# Redesigning a nanobody against a Caulobacteraceae monooxygenase family protein

The target is an antibiotic biosynthesis monooxygenase family protein from Caulobacteraceae.

Target sequence: MTTPVLEIAEFRTTGETSDFVAAAEAITPWLAAQPGFRARRLAQIEEGAWIDCVEWDDMESAKSAADRIMETDTAASFMARIDFSSLTMRHARIVISR

Starting nanobody, numbered sequentially rather than by an antibody scheme: QVQLQESGGGLVQPGGSLRLSCAASGFIRGTDIMSWVRQAPGEGREWVSRIIVGVGLTYYADSVKGRFTIARDNVKNTLYLLMDSLKSDDTAVYYCARTDIYNIQTDDADYWGQGTQVTVSS

Computed backbone of the complex, before any changes:
Amino acid sequence: MTTPVLEIAEFRTTGETSDFVAAAEAITPWLAAQPGFRARRLAQIEEGAWIDCVEWDDMESAKSAADRIMETDTAASFMARIDFSSLTMRHARIVISR
Amino acid sequence: QVQLQESGGGLVQPGGSLRLSCAASGFIRGTDIMSWVRQAPGEGREWVSRIIVGVGLTYYADSVKGRFTIARDNVKNTLYLLMDSLKSDDTAVYYCARTDIYNIQTDDADYWGQGTQVTVSS
Repeated sequence: MTTPVLEIAEFRTTGETSDFVAAAEAITPWLAAQPGFRARRLAQIEEGAWIDCVEWDDMESAKSAADRIMETDTAASFMARIDFSSLTMRHARIVISR
Repeated sequence: QVQLQESGGGLVQPGGSLRLSCAASGFIRGTDIMSWVRQAPGEGREWVSRIIVGVGLTYYADSVKGRFTIARDNVKNTLYLLMDSLKSDDTAVYYCARTDIYNIQTDDADYWGQGTQVTVSS
């Protein structure tokens, strides 16, 4: 039995929005190929502030993908643009999905 | 289980340098964030520097940028804080800390070392 989860990162960025969006988009093909990946939504809350939301089949899928992405150059480019002091990360169990 | 042991603290004159070490035992994952945190007498804890283990990205508090360098030796599983141009304001107990990126919602860490005293005094 799978328990689908929503992985939610909220953070501020440094530098140009277009550069950040390009770096974030560069990881999409890798994410889409990961076991258990369902969907991703990167949303802007206000200038320089973001929520990156990824849906996974279960918590194990999310954790496994996180381990693998840390071995990629793509993650380094994306994360370098994030103000780490502003970063929060959480996972939520999906109870309603349409 | 992770255990952390700091060393390298001591008494140094203003403008001097020190290298702190943190020996980590147990398994360290790429999603781990290793940090240096300091606490001056009568003060709260202050995050000084962090490194995301897997990607090697480093972060510094504004108060130490340009003076402190965080580094990690993967072979020895040891975290370092290289401190240059030390000021009296840097006097504190320095702790090594480990957090998982998934638990970053608070400033608390999952594991803490016992701390090493740094005293900057003429």

Every structure and binding outcome here is a computed prediction, not a laboratory measurement.

## 1. Q105N

How does Q105N, in the nanobody's CDR3, stack up against the starting design? It falls behind in predicted binding. Q105 hydrogen-bonds to the backbone of target M89, and with asparagine the model finds no convincing complex. The same amide on a side chain one carbon shorter may not reach.

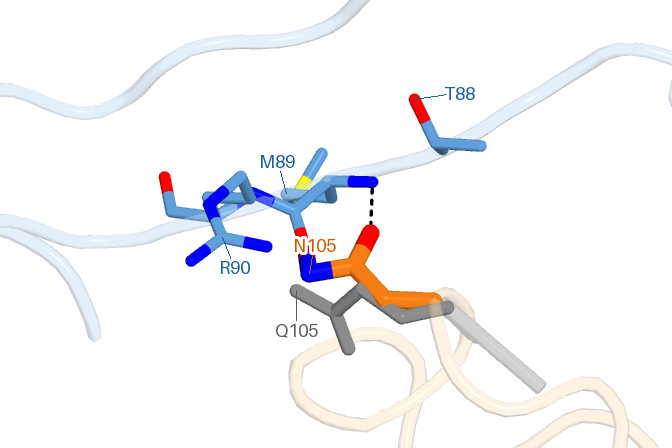
Q105N near target T88, M89 and R90, with the old side chain gray, the new one orange and target residues blue. Dashes in these pictures mark polar contacts in a single prediction; the text goes by what most predictions agree on, which may be fewer bonds.

## 2. Y59F

Is it true that Y59F, in CDR2, would impair recognition? No, predicted recognition improves, and this variant becomes the incumbent, the best design so far. Removing the hydroxyl costs a hydrogen bond to the target's M79 backbone, but the ring stays against F84 and gains A80.

Elsewhere, binder R50 gains a hydrogen bond to target S85, binder I101 meets target F84, and binder I104 loses packing against target F84 and M89. The benefit may come from this wider resettling.

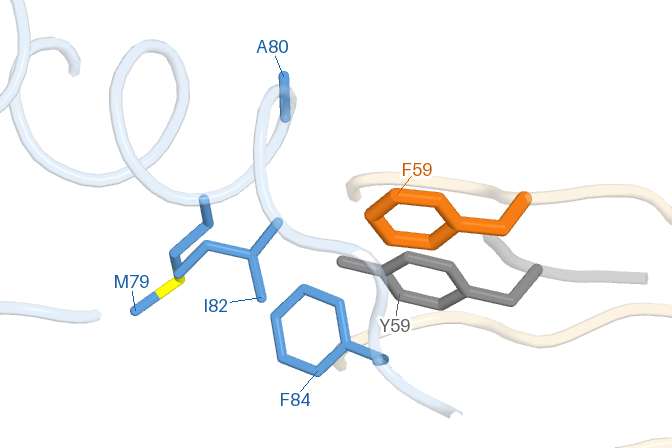
Y59F with target M79, A80, I82 and F84.

## 3. L57F

Would L57F, in CDR2, be expected to raise or lower binding? Lower it, most likely. L57 rests against target M79 and A80, while the variant has no reliable placement. A rigid ring may fit this helical surface less well than leucine.

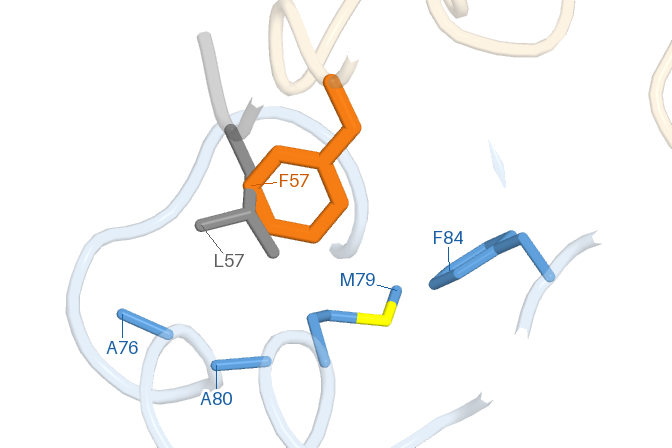
L57F beside target A76, M79, A80 and F84.

## 4. G30A

Would you keep or drop G30A, in CDR1? Drop it, since predicted binding suffers badly and the complex becomes uncertain. G30 only grazes target M70, so contacts do not explain the loss. The loop may need glycine's backbone freedom.

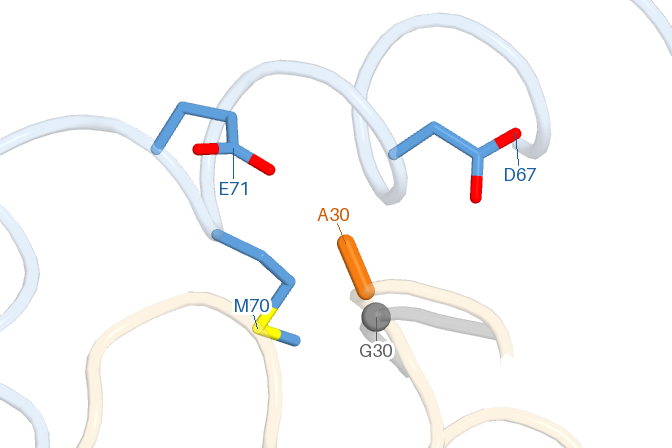
G30A near target D67, M70 and E71.

## 5. F59L

How does F59L compare with the incumbent? It is predicted to land far behind. F59 lies against target A80 and F84, and leucine yields no trustworthy binding mode. Hydrophobicity alone seems insufficient here without a broad aromatic face.

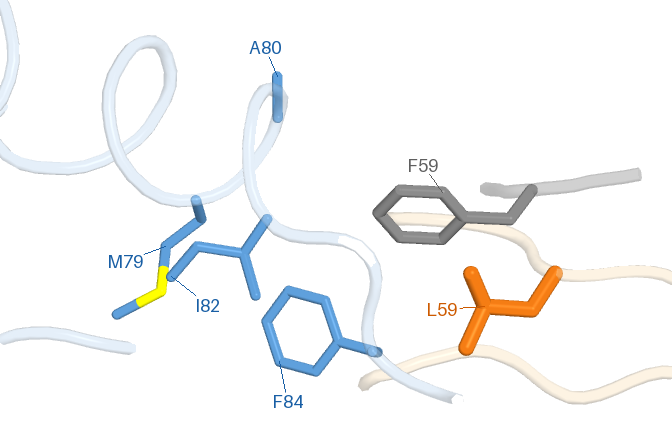
F59L with target M79, A80, I82 and F84.

## 6. I104L

Would I104L, in CDR3, impair recognition? Yes, severely, according to the prediction. I104 presses against target L87 and T88 and shares a backbone hydrogen bond with M89, whereas the variant cannot be placed with confidence. Isoleucine branches close to the backbone and favors extended conformations, which may suit pairing with this target strand.

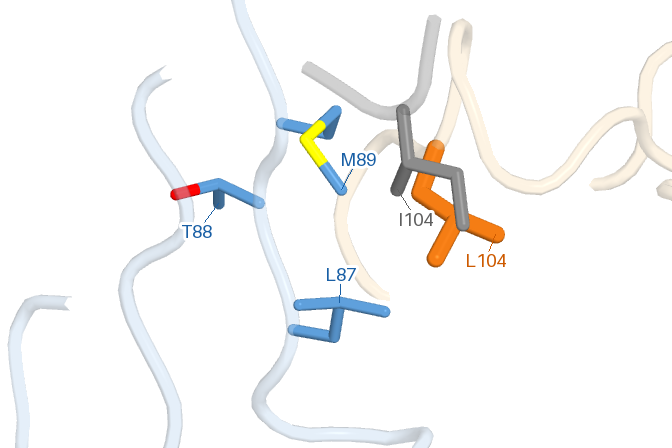
I104L beside target L87, T88 and M89.

## 7. V55T and I104L

Should V55T in CDR2, together with I104L, raise or lower binding? The prediction is sharply lower, with no dependable complex. In the incumbent, V55 meets target M70 through packing and a backbone hydrogen bond, so threonine brings polarity to a greasy contact. But I104L is already very damaging alone, leaving the effect of V55T unknown.

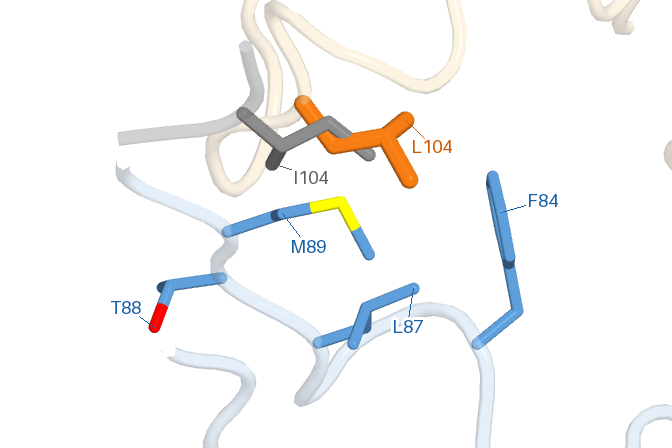
The pair's I104L mutation with target F84, L87, T88 and M89.

## 8. T106Q

Is T106Q, in CDR3, one to keep or drop? Keep it: predicted binding improves, and it joins Y59F in the incumbent. T106 has no consistent target contact, while Q106 leans on target T88 and forms a backbone-to-backbone hydrogen bond with L87. The longer side chain plausibly helps seat more of the loop along the target.

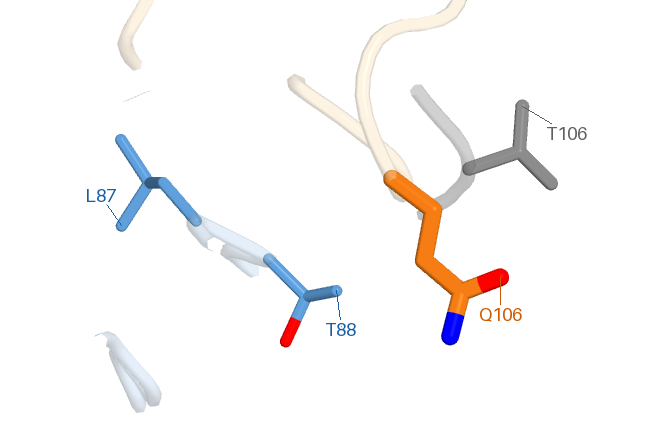
T106Q next to target L87 and T88.

## 9. R29N and I104N

Where does R29N in CDR1, combined with I104N, stand against the incumbent? Far behind in predicted binding, with no credible docking. R29N removes the charge behind a salt bridge to target D67, and I104N puts a polar amide where isoleucine meets target L87 and T88. Either or both could be responsible.

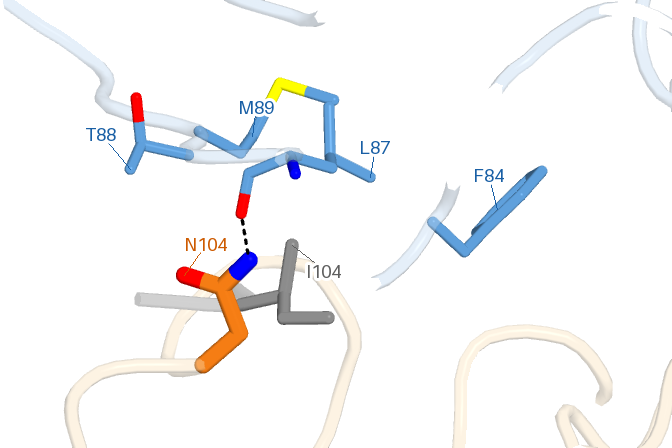
The pair's I104N mutation with target F84, L87, T88 and M89.

## 10. F59Y

Is it true that the reversion F59Y would impair recognition? Yes, predicted recognition weakens. Tyrosine keeps target F84 and regains the hydrogen bond to the M79 backbone, but gives up A80. Binder R50 loses target S85, binder I101 loses target F84, and binder Y102 shifts from target E7 to A62 and K63. The restored bond apparently does not repay these changes.

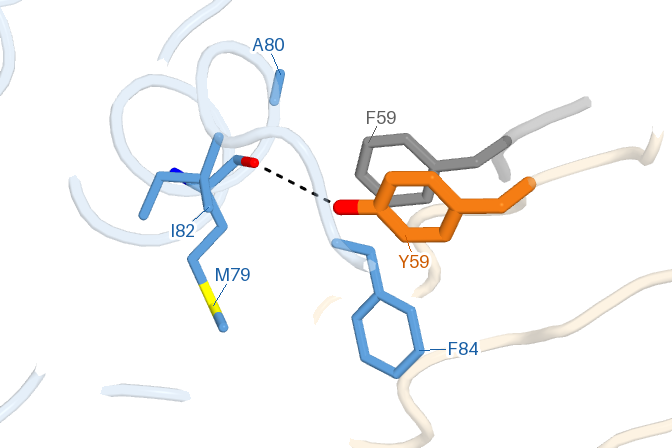
F59Y with target M79, A80, I82 and F84.

## 11. I104L

With Q106 now in place, would I104L raise or lower binding? It again lowers predicted binding steeply. The incumbent's I104 still holds target L87, T88 and the M89 backbone, and leucine again leaves the complex unresolved. The added contacts nearby do not appear to relax the preference for isoleucine.

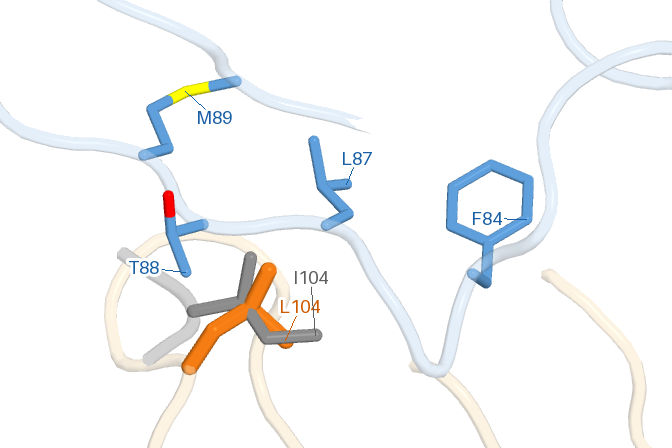
I104L near target F84, L87, T88 and M89.

## 12. R50A and F59Y

Would you keep or drop the CDR2 pair R50A and F59Y? Keep it, as predicted binding improves. The incumbent now differs from the start by R50A and T106Q.

Position 50 trades a hydrogen bond with target S85 for packing against F84. Y59 also touches target F84, and exchanges A80 for the bond to the M79 backbone. The binder's framework W47 now reaches target F84 and S85, while binder I52 and I101 leave F84, and binder T31 swaps target M70 for D67.

Since F59Y alone hurts this same background, R50A makes the difference, at least alongside tyrosine. Removing the bulky arginine probably lets target F84 settle against the framework.

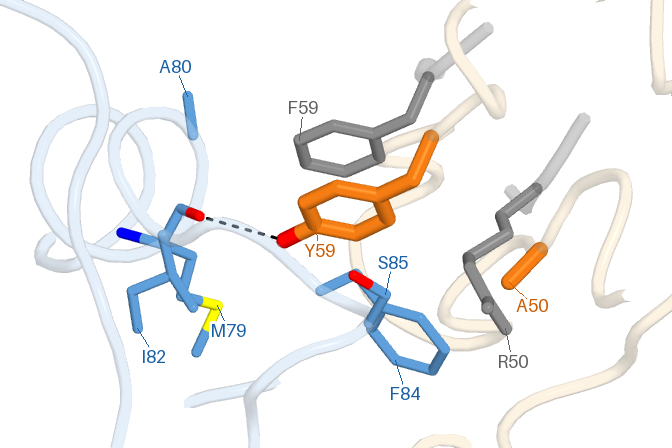
R50A and F59Y with target M79, A80, I82, F84 and S85.

## 13. I104Y

How does I104Y measure up to the new incumbent? Its predicted binding trails far behind. Tyrosine retains target L87 and the M89 backbone bond and adds F84, but loses packing against T88 and M89. Binder Y102 also exchanges a hydrogen bond to target D67 for one to the A62 backbone. The large ring seems a poor match for the strand.

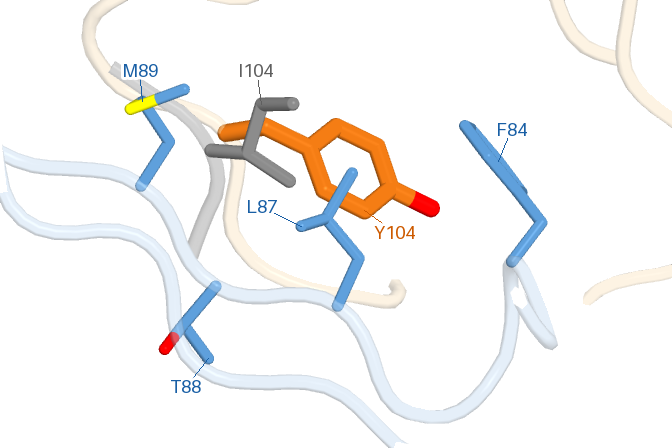
I104Y beside target F84, L87, T88 and M89.

## 14. Y59S

Would Y59S impair recognition? Yes, the predicted loss is large, and no clear binding mode remains. Serine keeps a hydroxyl but is probably too short to reach the target's M79 backbone or cover F84 as tyrosine does. Like F59L, this points to a need for the ring.

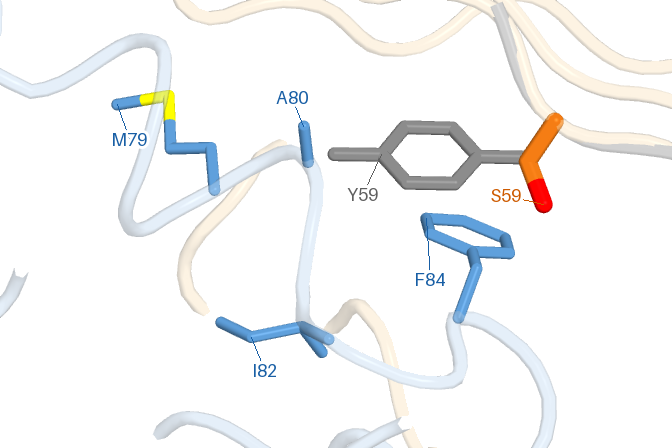
Y59S laid onto the earlier design's pose, with target M79, A80, I82 and F84.

## 15. T31N and Y102K

Would T31N in CDR1 plus Y102K in CDR3 be expected to raise or lower binding? Lower it, most likely. T31 nestles against target A66 and D67, whereas N31 hydrogen-bonds to D67 and touches M70.

K102 keeps packing against target K63 and A66 and forms a salt bridge with D67, but loses tyrosine's contacts with H91 and its bond to the K63 backbone. The new polar contacts may not cover those losses, though the two mutations cannot be judged separately.

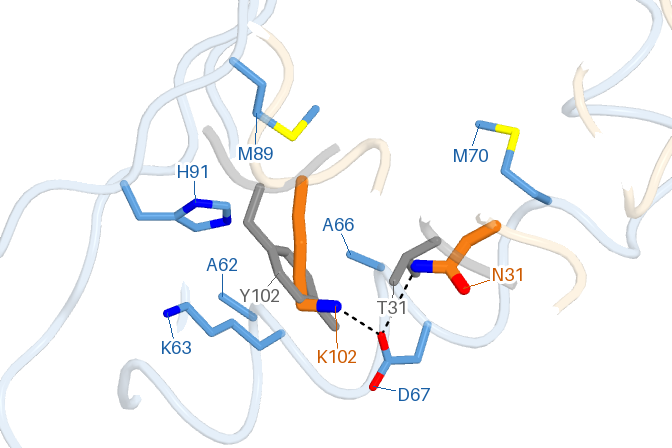
T31N and Y102K with target A62, K63, A66, D67, M70, M89 and H91.

## 16. N103F

Should N103F, in CDR3, be kept or dropped? Dropped, because predicted binding suffers greatly and the model cannot settle on a complex. N103 only brushes target M89, so its contacts offer little explanation.

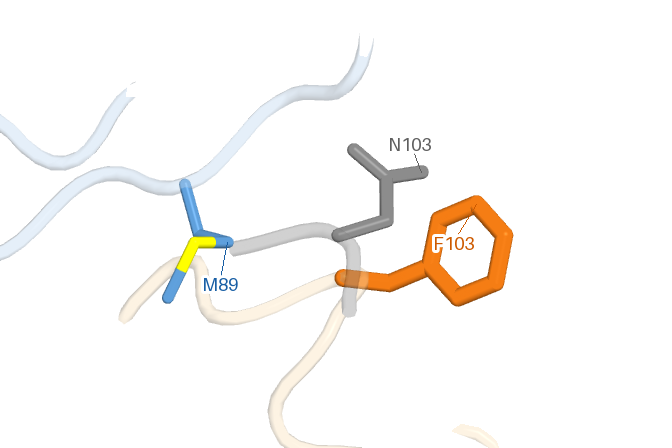
N103F next to target M89.

## 17. N103Y

How does N103Y stack up against the incumbent? It is roughly level in predicted binding, so N103 stays. Tyrosine rests against target R90, where asparagine only skims M89. Ring size alone therefore cannot explain the phenylalanine result. Perhaps this position prefers a polar tip, which asparagine and tyrosine share.

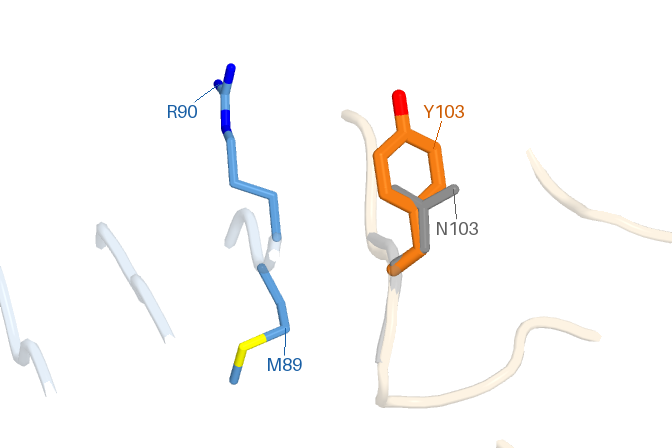
N103Y beside target M89 and R90.

## 18. Y102W

Is it true that Y102W would impair recognition? No, predicted recognition improves, and the mutation is kept. Tryptophan gives up hydrogen bonds to target D67 and the K63 backbone, along with packing against A66. It still lies against target K63 and H91, keeps its backbone bond to H91, and adds M59 and A62. Broader packing across this helix plausibly outweighs the lost bonds.

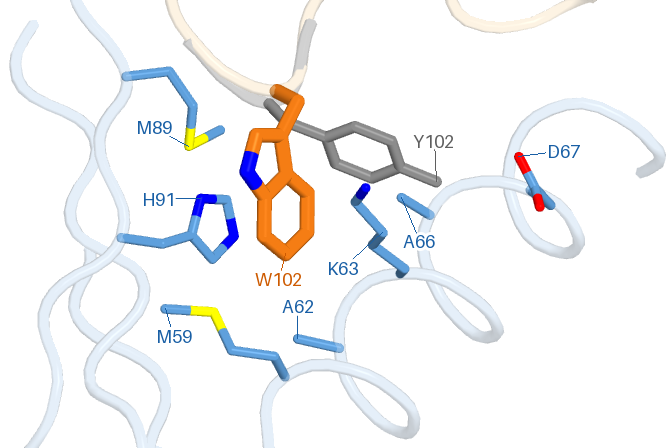
Y102W with target M59, A62, K63, A66, D67, M89 and H91.

## What this target wants from a binder

The best design carries R50A, Y102W and T106Q. It is predicted to bind far better than the start, with a confidently modelled interface.

Final sequence: QVQLQESGGGLVQPGGSLRLSCAASGFIRGTDIMSWVRQAPGEGREWVSAIIVGVGLTYYADSVKGRFTIARDNVKNTLYLLMDSLKSDDTAVYYCARTDIWNIQQDDADYWGQGTQVTVSS

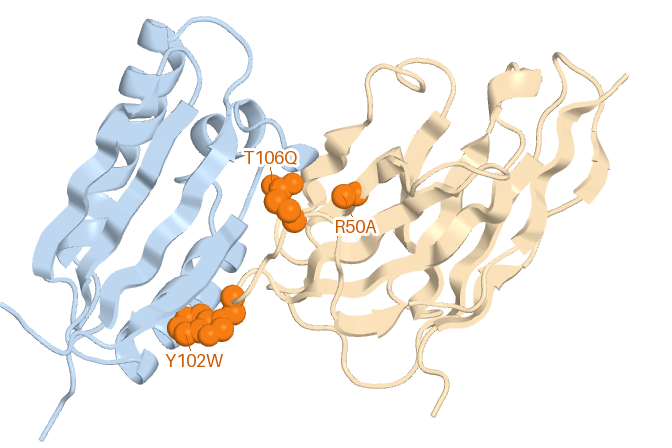
The final complex, with the target pale blue, the binder pale orange and side chains that differ from the start as orange spheres.

The predictions favor a hydrophobic cradle for target F84, built from binder I33, W47, a small A50 and an aromatic ring at 59. Phenylalanine does better there beside R50, while tyrosine works with A50. Nearby, binder L57 covers target M79 and A80, and binder I52, V55 and I101 surround target M70.

Along the target's T88 to H91 strand, they favor a CDR3 with isoleucine at 104, glutamines at 105 and 106, and asparagine or tyrosine at 103. In the final model, binder Q106 touches target T88 and bonds to the S86 backbone. A broad tryptophan at 102 spans strand and helix, while CDR1 retains G30 and the salt bridge from R29 to target D67.

The predictions disfavor leucine or serine at 59, leucine or tyrosine at 104, phenylalanine at 57 or 103, alanine at 30 and a shorter amide at 105. At these binder positions, even a conservative-looking swap can be costly.